# Nanobody interface with cyanophage Pam3 gp18

The target is a cyanophage baseplate protein containing the Pam3 plug gp18 domain, and the sequence here may be just one domain of it. The site combines strands bearing aromatic side chains, a largely hydrophobic loop and an acidic loop.

Target sequence: MIMQQIPVTQSPHQEQTFEFNGTKIRLTLRFNSVGRFWAMDVFELVNQKQICTGQALACGVPLLVRSTQPYFFFLEDESGAELDPMEISDLGTRCFLYIGEKSS

Starting nanobody (VHH): QWQLVESGGGLVQAGGSLRLSCTASGFTVSKIDMGWYRQTAGNEREWVAFIRSTGSTTYADSVKGRFTISRDNAKNTVYLQMNSLKPEDTAVYYCAAFDRSEWILSWGQGTPVTVSS

The predicted pose of the binder on its target:
Amino acid sequence: MIMQQIPVTQSPHQEQTFEFNGTKIRLTLRFNSVGRFWAMDVFELVNQKQICTGQALACGVPLLVRSTQPYFFFLEDESGAELDPMEISDLGTRCFLYIGEKSS
Amino acid sequence: QWQLVESGGGLVQAGGSLRLSCTASGFTVSKIDMGWYRQTAGNEREWVAFIRSTGSTTYADSVKGRFTISRDNAKNTVYLQMNSLKPEDTAVYYCAAFDRSEWILSWGQGTPVTVSS
């Protein structure tokens, strides 16, 4: 039962590295203005392994980047309406991103 | 405690339809976020569709317009109606329950779906 909030901004292209449970991760977030969605790329630095590319962010759905990774991402709509982040300004204001352990 | 039992998988021709069922015990489906994931060869497990405790639904882009998630609270069961099936929909489909308050994700055993061309 461990989850960690990932600090994010409204910049339409942002990248950060962080560690979760001993795994070093590079997270890239991009806003697609044509499709009106935020997408993420996940890369594991030690393994030099691209885990996902262009994973669309949906609120209220555990995003299981790959079935073999011990972590997943979760985007929470703090308003409770469960609206996906369709505007650039939705990320980090209404929608907050978390990473958590996959197994119980 | 929590159990999820999938059924309805099988072999179907491209363009065909299947309806998957997930019957829950140990909890009430209307109070929990429920969904379907699928896993293909190569260990890629991706979310497909979710129905939230509020009743709102969301779908992965790859299945929008073809798949519909629903629930029957009286039967404590969640369904995935899969229409216009394609060979790339071939996977083992897993029912999942996500307890948001406890950050717990529970799985069923999976039901295999094969779509032949």

Numbering runs sequentially along each chain and follows no antibody scheme. All structures and outcomes here come from computational prediction, and real binding may differ.

At the start, the binder's W47 and F50 rest against target V61, while F98 and W103 in CDR3 cover target F72 and F74. Binder R52 and R100 both pair with target E82.

## CDR2 and the target's loops

The first candidate carries R52T. Against the starting design, it wins on predicted affinity. Binder R52 forms a salt bridge with target E82 and a hydrogen bond to the backbone of target C59. Threonine gives up both but still lies against E82. Elsewhere, binder S56 reaches E82 and binder R100 gains a salt bridge with target E76, so a shorter residue may let its neighbours settle better. R52T is carried forward.

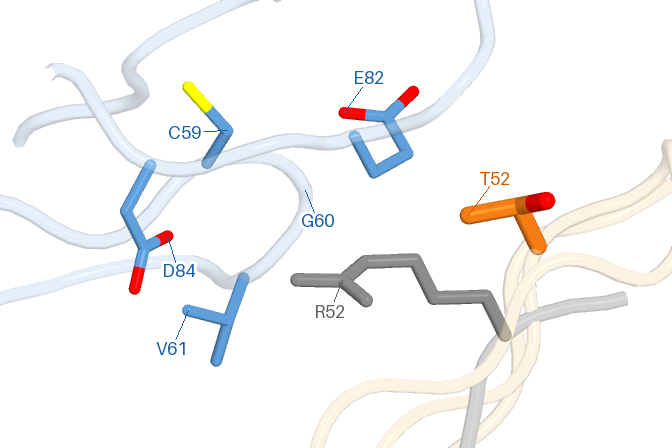
R52T near target C59, G60 and E82, with the old side chain in gray, the new one in orange and target residues in blue. The close-ups each come from a single predicted structure, whose polar contacts are dashed; the description keeps to bonds found in a majority of the models.

Next, T52S is paired with I104L in CDR3. So, this candidate versus the best design so far: it is predicted to bind far more weakly. Binder T52 touches target E82, and I104 only grazes target S103. The variant has no reliable pose to compare. Losing threonine's methyl group may matter, but so may the changed branching at position 104.

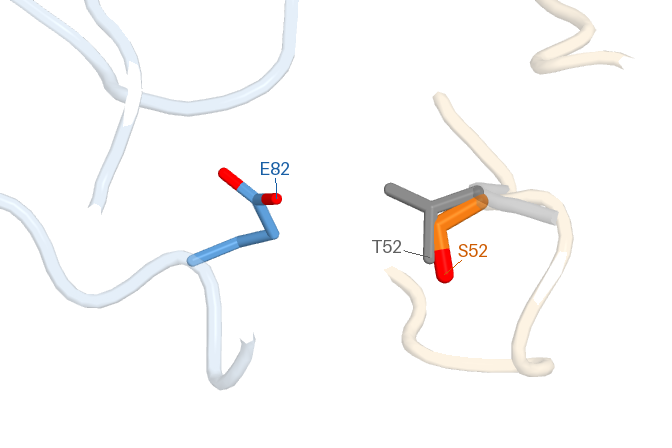
T52S beside target E82, with the variant laid onto the earlier design's pose.

Summary for T52V with S101R: a predicted improvement. Valine keeps the contact with target E82 and adds one with target G60, while binder position 101 makes no lasting contact as either serine or arginine. Valine has threonine's shape with a methyl in place of the hydroxyl, which may suit close packing against these loops, although neither substitution is tested alone. Both are kept.

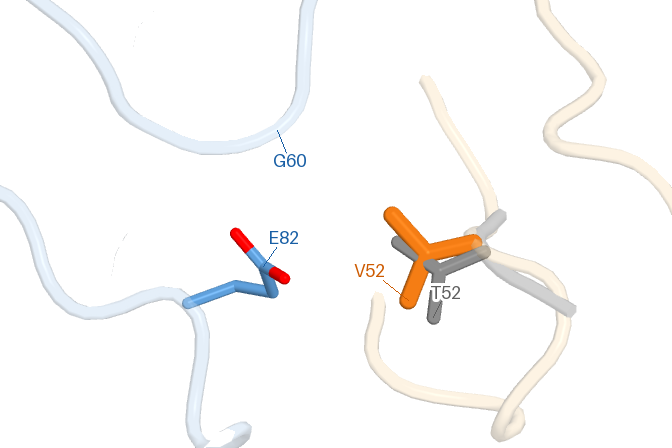
T52V with target G60 and E82.

Versus the best design so far, S56I with T58K is predicted to bind far better. The old serine and threonine only brush the target. Binder I56 now lies against target A81 and E82. K58 runs along target V61, forms a salt bridge with D84 and donates hydrogen bonds to the backbone of C59 and E82, while binder V52 loses its contact with target G60. Both longer side chains plausibly span a gap, one adding nonpolar surface and the other placing a positive charge among oxygen atoms. Their separate shares are unknown, and both are carried forward.

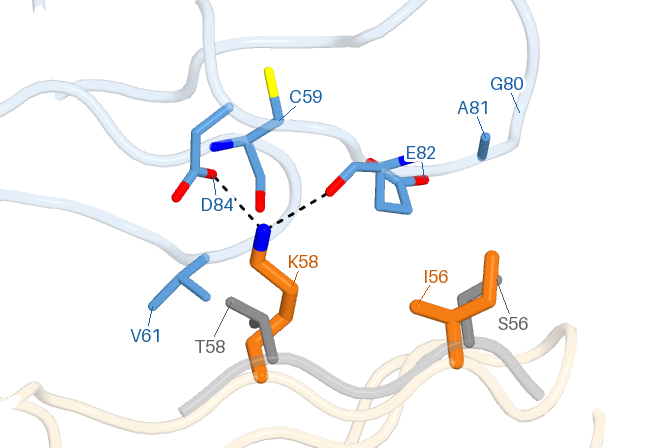
S56I and T58K with target C59, V61, A81, E82 and D84.

## CDR3 and the target's strands

Against the best design so far, the F98R variant loses heavily on predicted affinity. Binder F98 sits among target P62, F72 and F74, and with arginine there the complex cannot be placed with confidence. The likely cost is putting a charge into a nonpolar patch that offers it no partner.

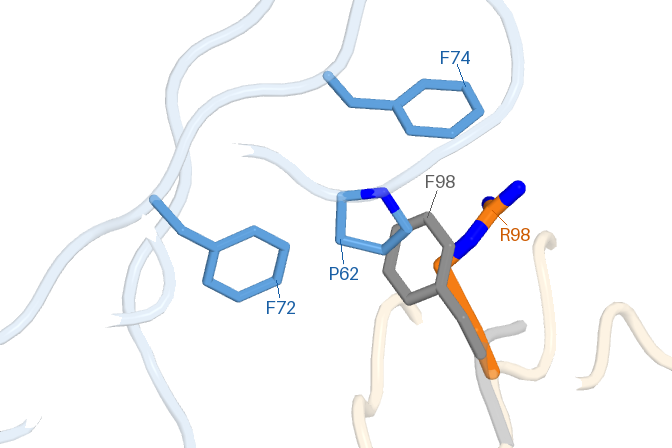
F98R overlaid on the earlier design's pose, with target P62, F72 and F74.

The next substitution is R100W. So, this variant versus the best design so far: it is expected to bind much more weakly. Binder R100 lies on target F74 and forms salt bridges with both E76 and E82. Tryptophan could supply packing surface but has no charge to offer the glutamates. That reading rests on the old contacts, since the variant's pose is uncertain.

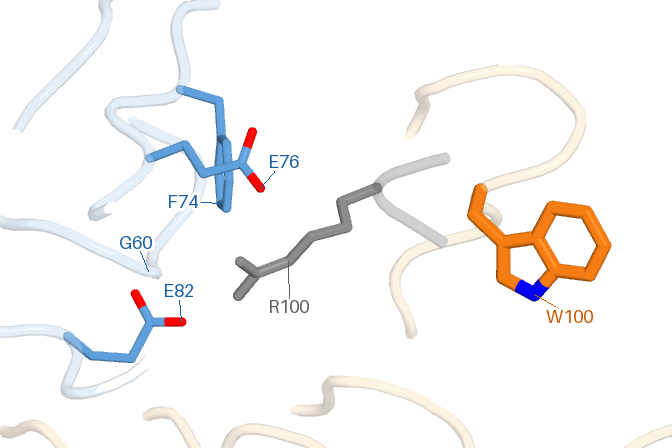
R100W overlaid on the earlier design's pose, with target F74, E76 and E82.

## Across CDR2 and CDR3

Summary for I56S with W103R: a large predicted setback. Binder W103 spreads over target I2, M3, F72, F74, Y98, I99 and G100, and hydrogen-bonds to the backbone of E101. Of these, arginine keeps only M3 and Y98, though it adds a salt bridge with target E76. Serine at binder position 56 lets go of target A81 and E82. Binder Q39 and R45 pick up contacts around target S67, apparently too little to offset the packing lost in two places.

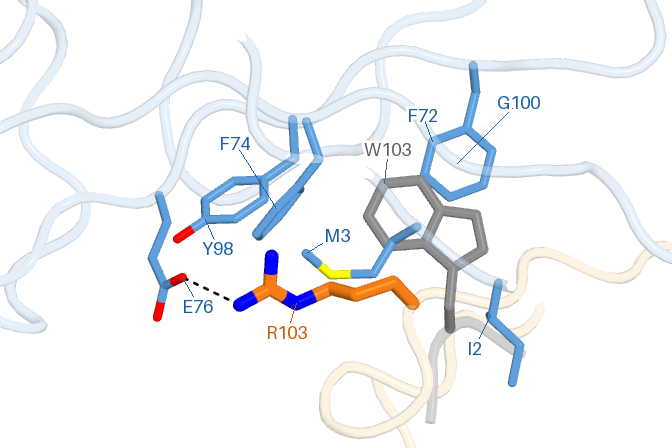
W103R with target M3, F72, F74, E76 and Y98.

Versus the best design so far, K58T with W103R is predicted to bind far worse. No dependable pose emerges. Threonine is uncharged and probably too short to replace lysine's links to target C59, E82 and D84, and the tryptophan's broad cover of the strands goes at the same time. The loss cannot be divided between them.

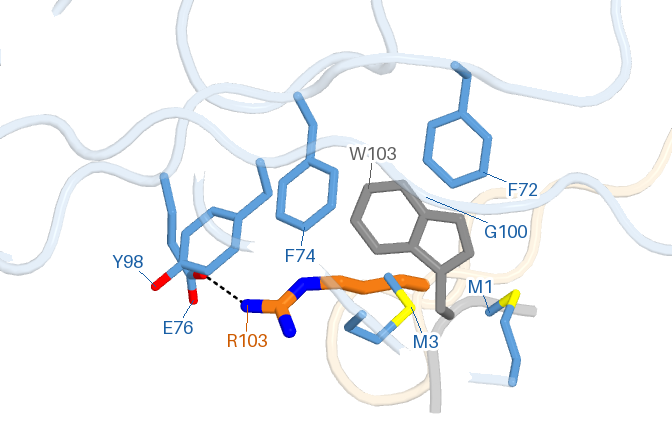
W103R among target M1, M3, F72, F74 and Y98.

Against the best design so far, the candidate with R100Y and E102Y loses on predicted affinity. Binder Y100 stays on target F74 and hydrogen-bonds to E76, but the salt bridges to E76 and E82 are gone. Binder position 102 only skims target I2, before and after. A neutral hydrogen bond may be a poor exchange for charge pairing, even with new contacts from binder R45 to target L64 and from binder L105 to target P62.

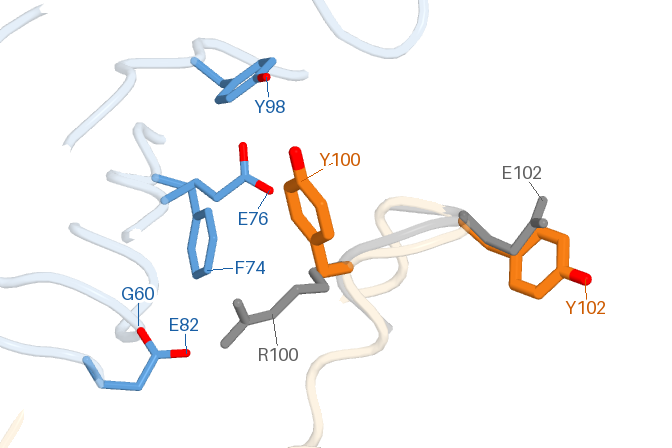
R100Y and E102Y with target F74, E76, E82 and Y98.

Another candidate combines F50M with W103R. So, this pair versus the best design so far: modelled binding is far weaker. Binder F50 rests on target V61 and P62, and W103 on the strands, so flat rings give way to flexible chains on two hydrophobic surfaces. The resulting pose is too uncertain to interpret, and whether methionine alone would be tolerated is unknown.

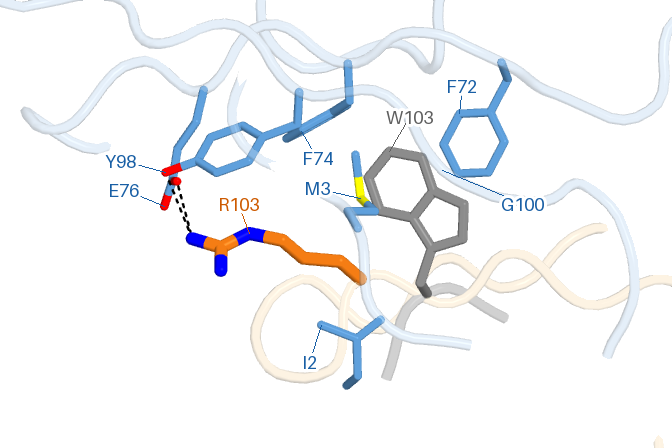
W103R near target I2, M3, F72, F74 and Y98.

Summary for V52R with W103F: a large setback in predicted binding. Binder R52 regains its salt bridge with target E82, while I56 loses touch with target A81. F103 still covers much of the aromatic patch and reaches target M1, but gives up I2, I99 and the hydrogen bond to the E101 backbone. Arginine has already ranked below threonine at position 52, and phenylalanine lacks tryptophan's size and ring NH, so both may contribute.

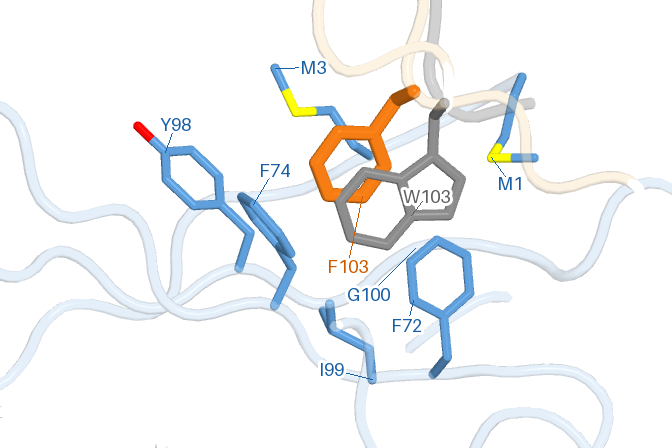
W103F with target M1, M3, F72, F74, Y98 and I99.

Versus the best design so far, R100Q with W103V is expected to bind far worse. Glutamine cannot form arginine's salt bridges with target E76 and E82, and valine offers the target's strands much less surface than tryptophan. With no trustworthy placement for the variant, either loss or both could be responsible.

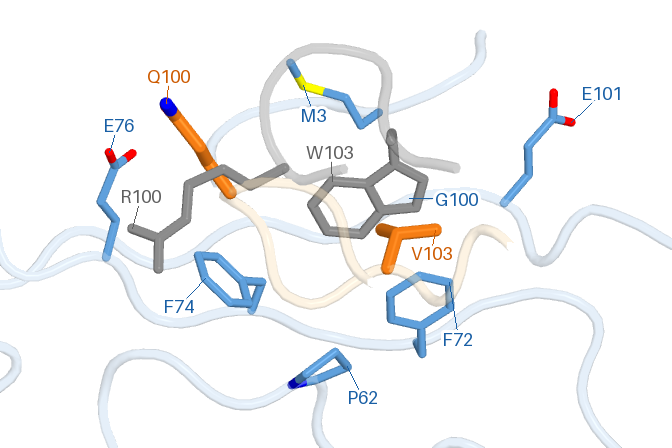
R100Q and W103V overlaid on the earlier design's pose, with target M3, F72, F74, E76 and E82.

Against the best design so far, the R100L variant loses by a wide margin on predicted affinity. Leucine fits against target F74 and E76, and binder K58 even adds packing against target C59, but both of arginine's salt bridges disappear. This single substitution suggests that filling the space is not enough: the nearby glutamates seem to call for a positive charge.

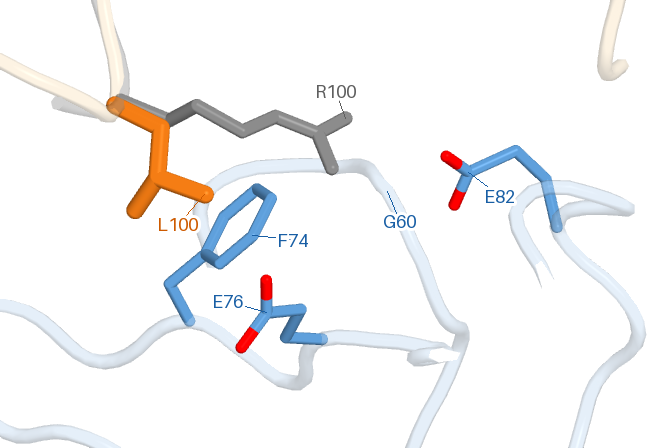
R100L with target G60, F74, E76 and E82.

Next comes V52K with W103V. So, this candidate versus the best design so far: its computed binding is much weaker. Binder K52 touches target G60 and E82 and hydrogen-bonds to the G60 backbone. V103 reaches only target M1, I2, M3 and F72, leaving F74 and the stretch from Y98 to E101. That retreat is a plausible cause, though the lysine's own effect is not isolated.

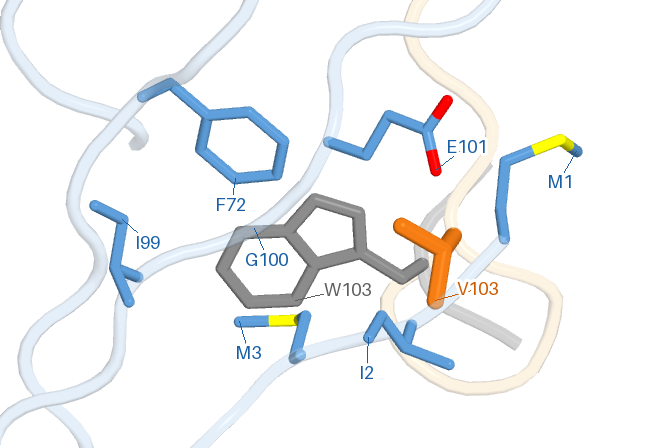
W103V with target M1, I2, M3, F72 and E101.

Summary for R100Y alone: a large predicted setback. Tyrosine again contacts target F74 and hydrogen-bonds to E76 in place of the two salt bridges, which supports the case for charge at this position. The loss is milder when E102Y accompanies it, so that substitution seems to help in this background. Its faint contact with target I2 does not explain why.

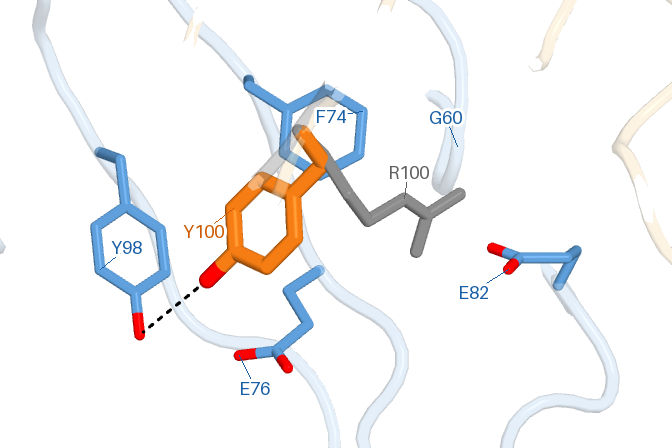
R100Y with target F74, E76, E82 and Y98.

## The flank of CDR3

Versus the best design so far, L105H is predicted to bind far worse. Binder L105 nestles against target V65 and F72. Histidine keeps F72 and gains a backbone hydrogen bond to target S103, but loses V65. Binder W103 also changes its footing, gaining target M1 while losing I2, I99 and its hydrogen bond to E101. Leucine may therefore both cover nonpolar surface and help seat the tryptophan.

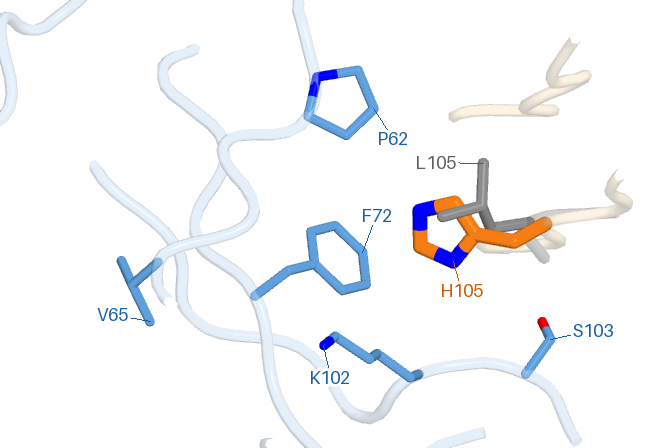
L105H with target P62, V65, F72 and S103.

## The whole interface

The best design overall carries R52V, S56I, T58K and S101R. It has a confidently modelled interface and is predicted to bind far better than the start.

Final sequence: QWQLVESGGGLVQAGGSLRLSCTASGFTVSKIDMGWYRQTAGNEREWVAFIVSTGITKYADSVKGRFTISRDNAKNTVYLQMNSLKPEDTAVYYCAAFDRREWILSWGQGTPVTVSS

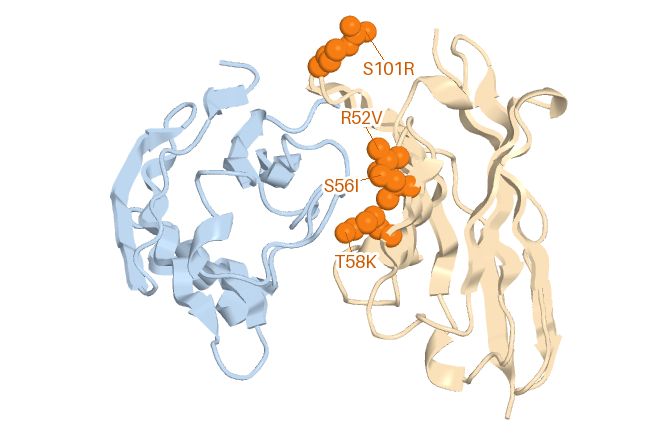
The final complex, with the target in pale blue, the binder in pale orange and side chains that differ from the start as orange spheres.

The predictions favor a hydrophobic CDR3 core, with F98 against target P62, F72 and F74, W103 across the strands, and L105 against target V65 and F72. Around it, binder W47 and F50 cover target V61, Y37 and W107 meet target V65, and E44 hydrogen-bonds to target S67 and T68, though none of these supporting residues is varied alone.

Positive charge is favored at two places: binder R100, between target E76 and E82, and binder K58, beside target D84. K58 is favored together with a nonpolar I56, and position 52 does best with a short, branched side chain such as valine or threonine. R101 is retained without a clear interface role.

The predictions argue against neutral residues at binder position 100, arginine at 98 and histidine at 105. Every candidate that replaces W103 also fares far worse, although each carries a second substitution. A salt bridge alone is no reason to choose a residue: arginine makes one at position 52 and can make one at 103, yet the favored design has it at neither.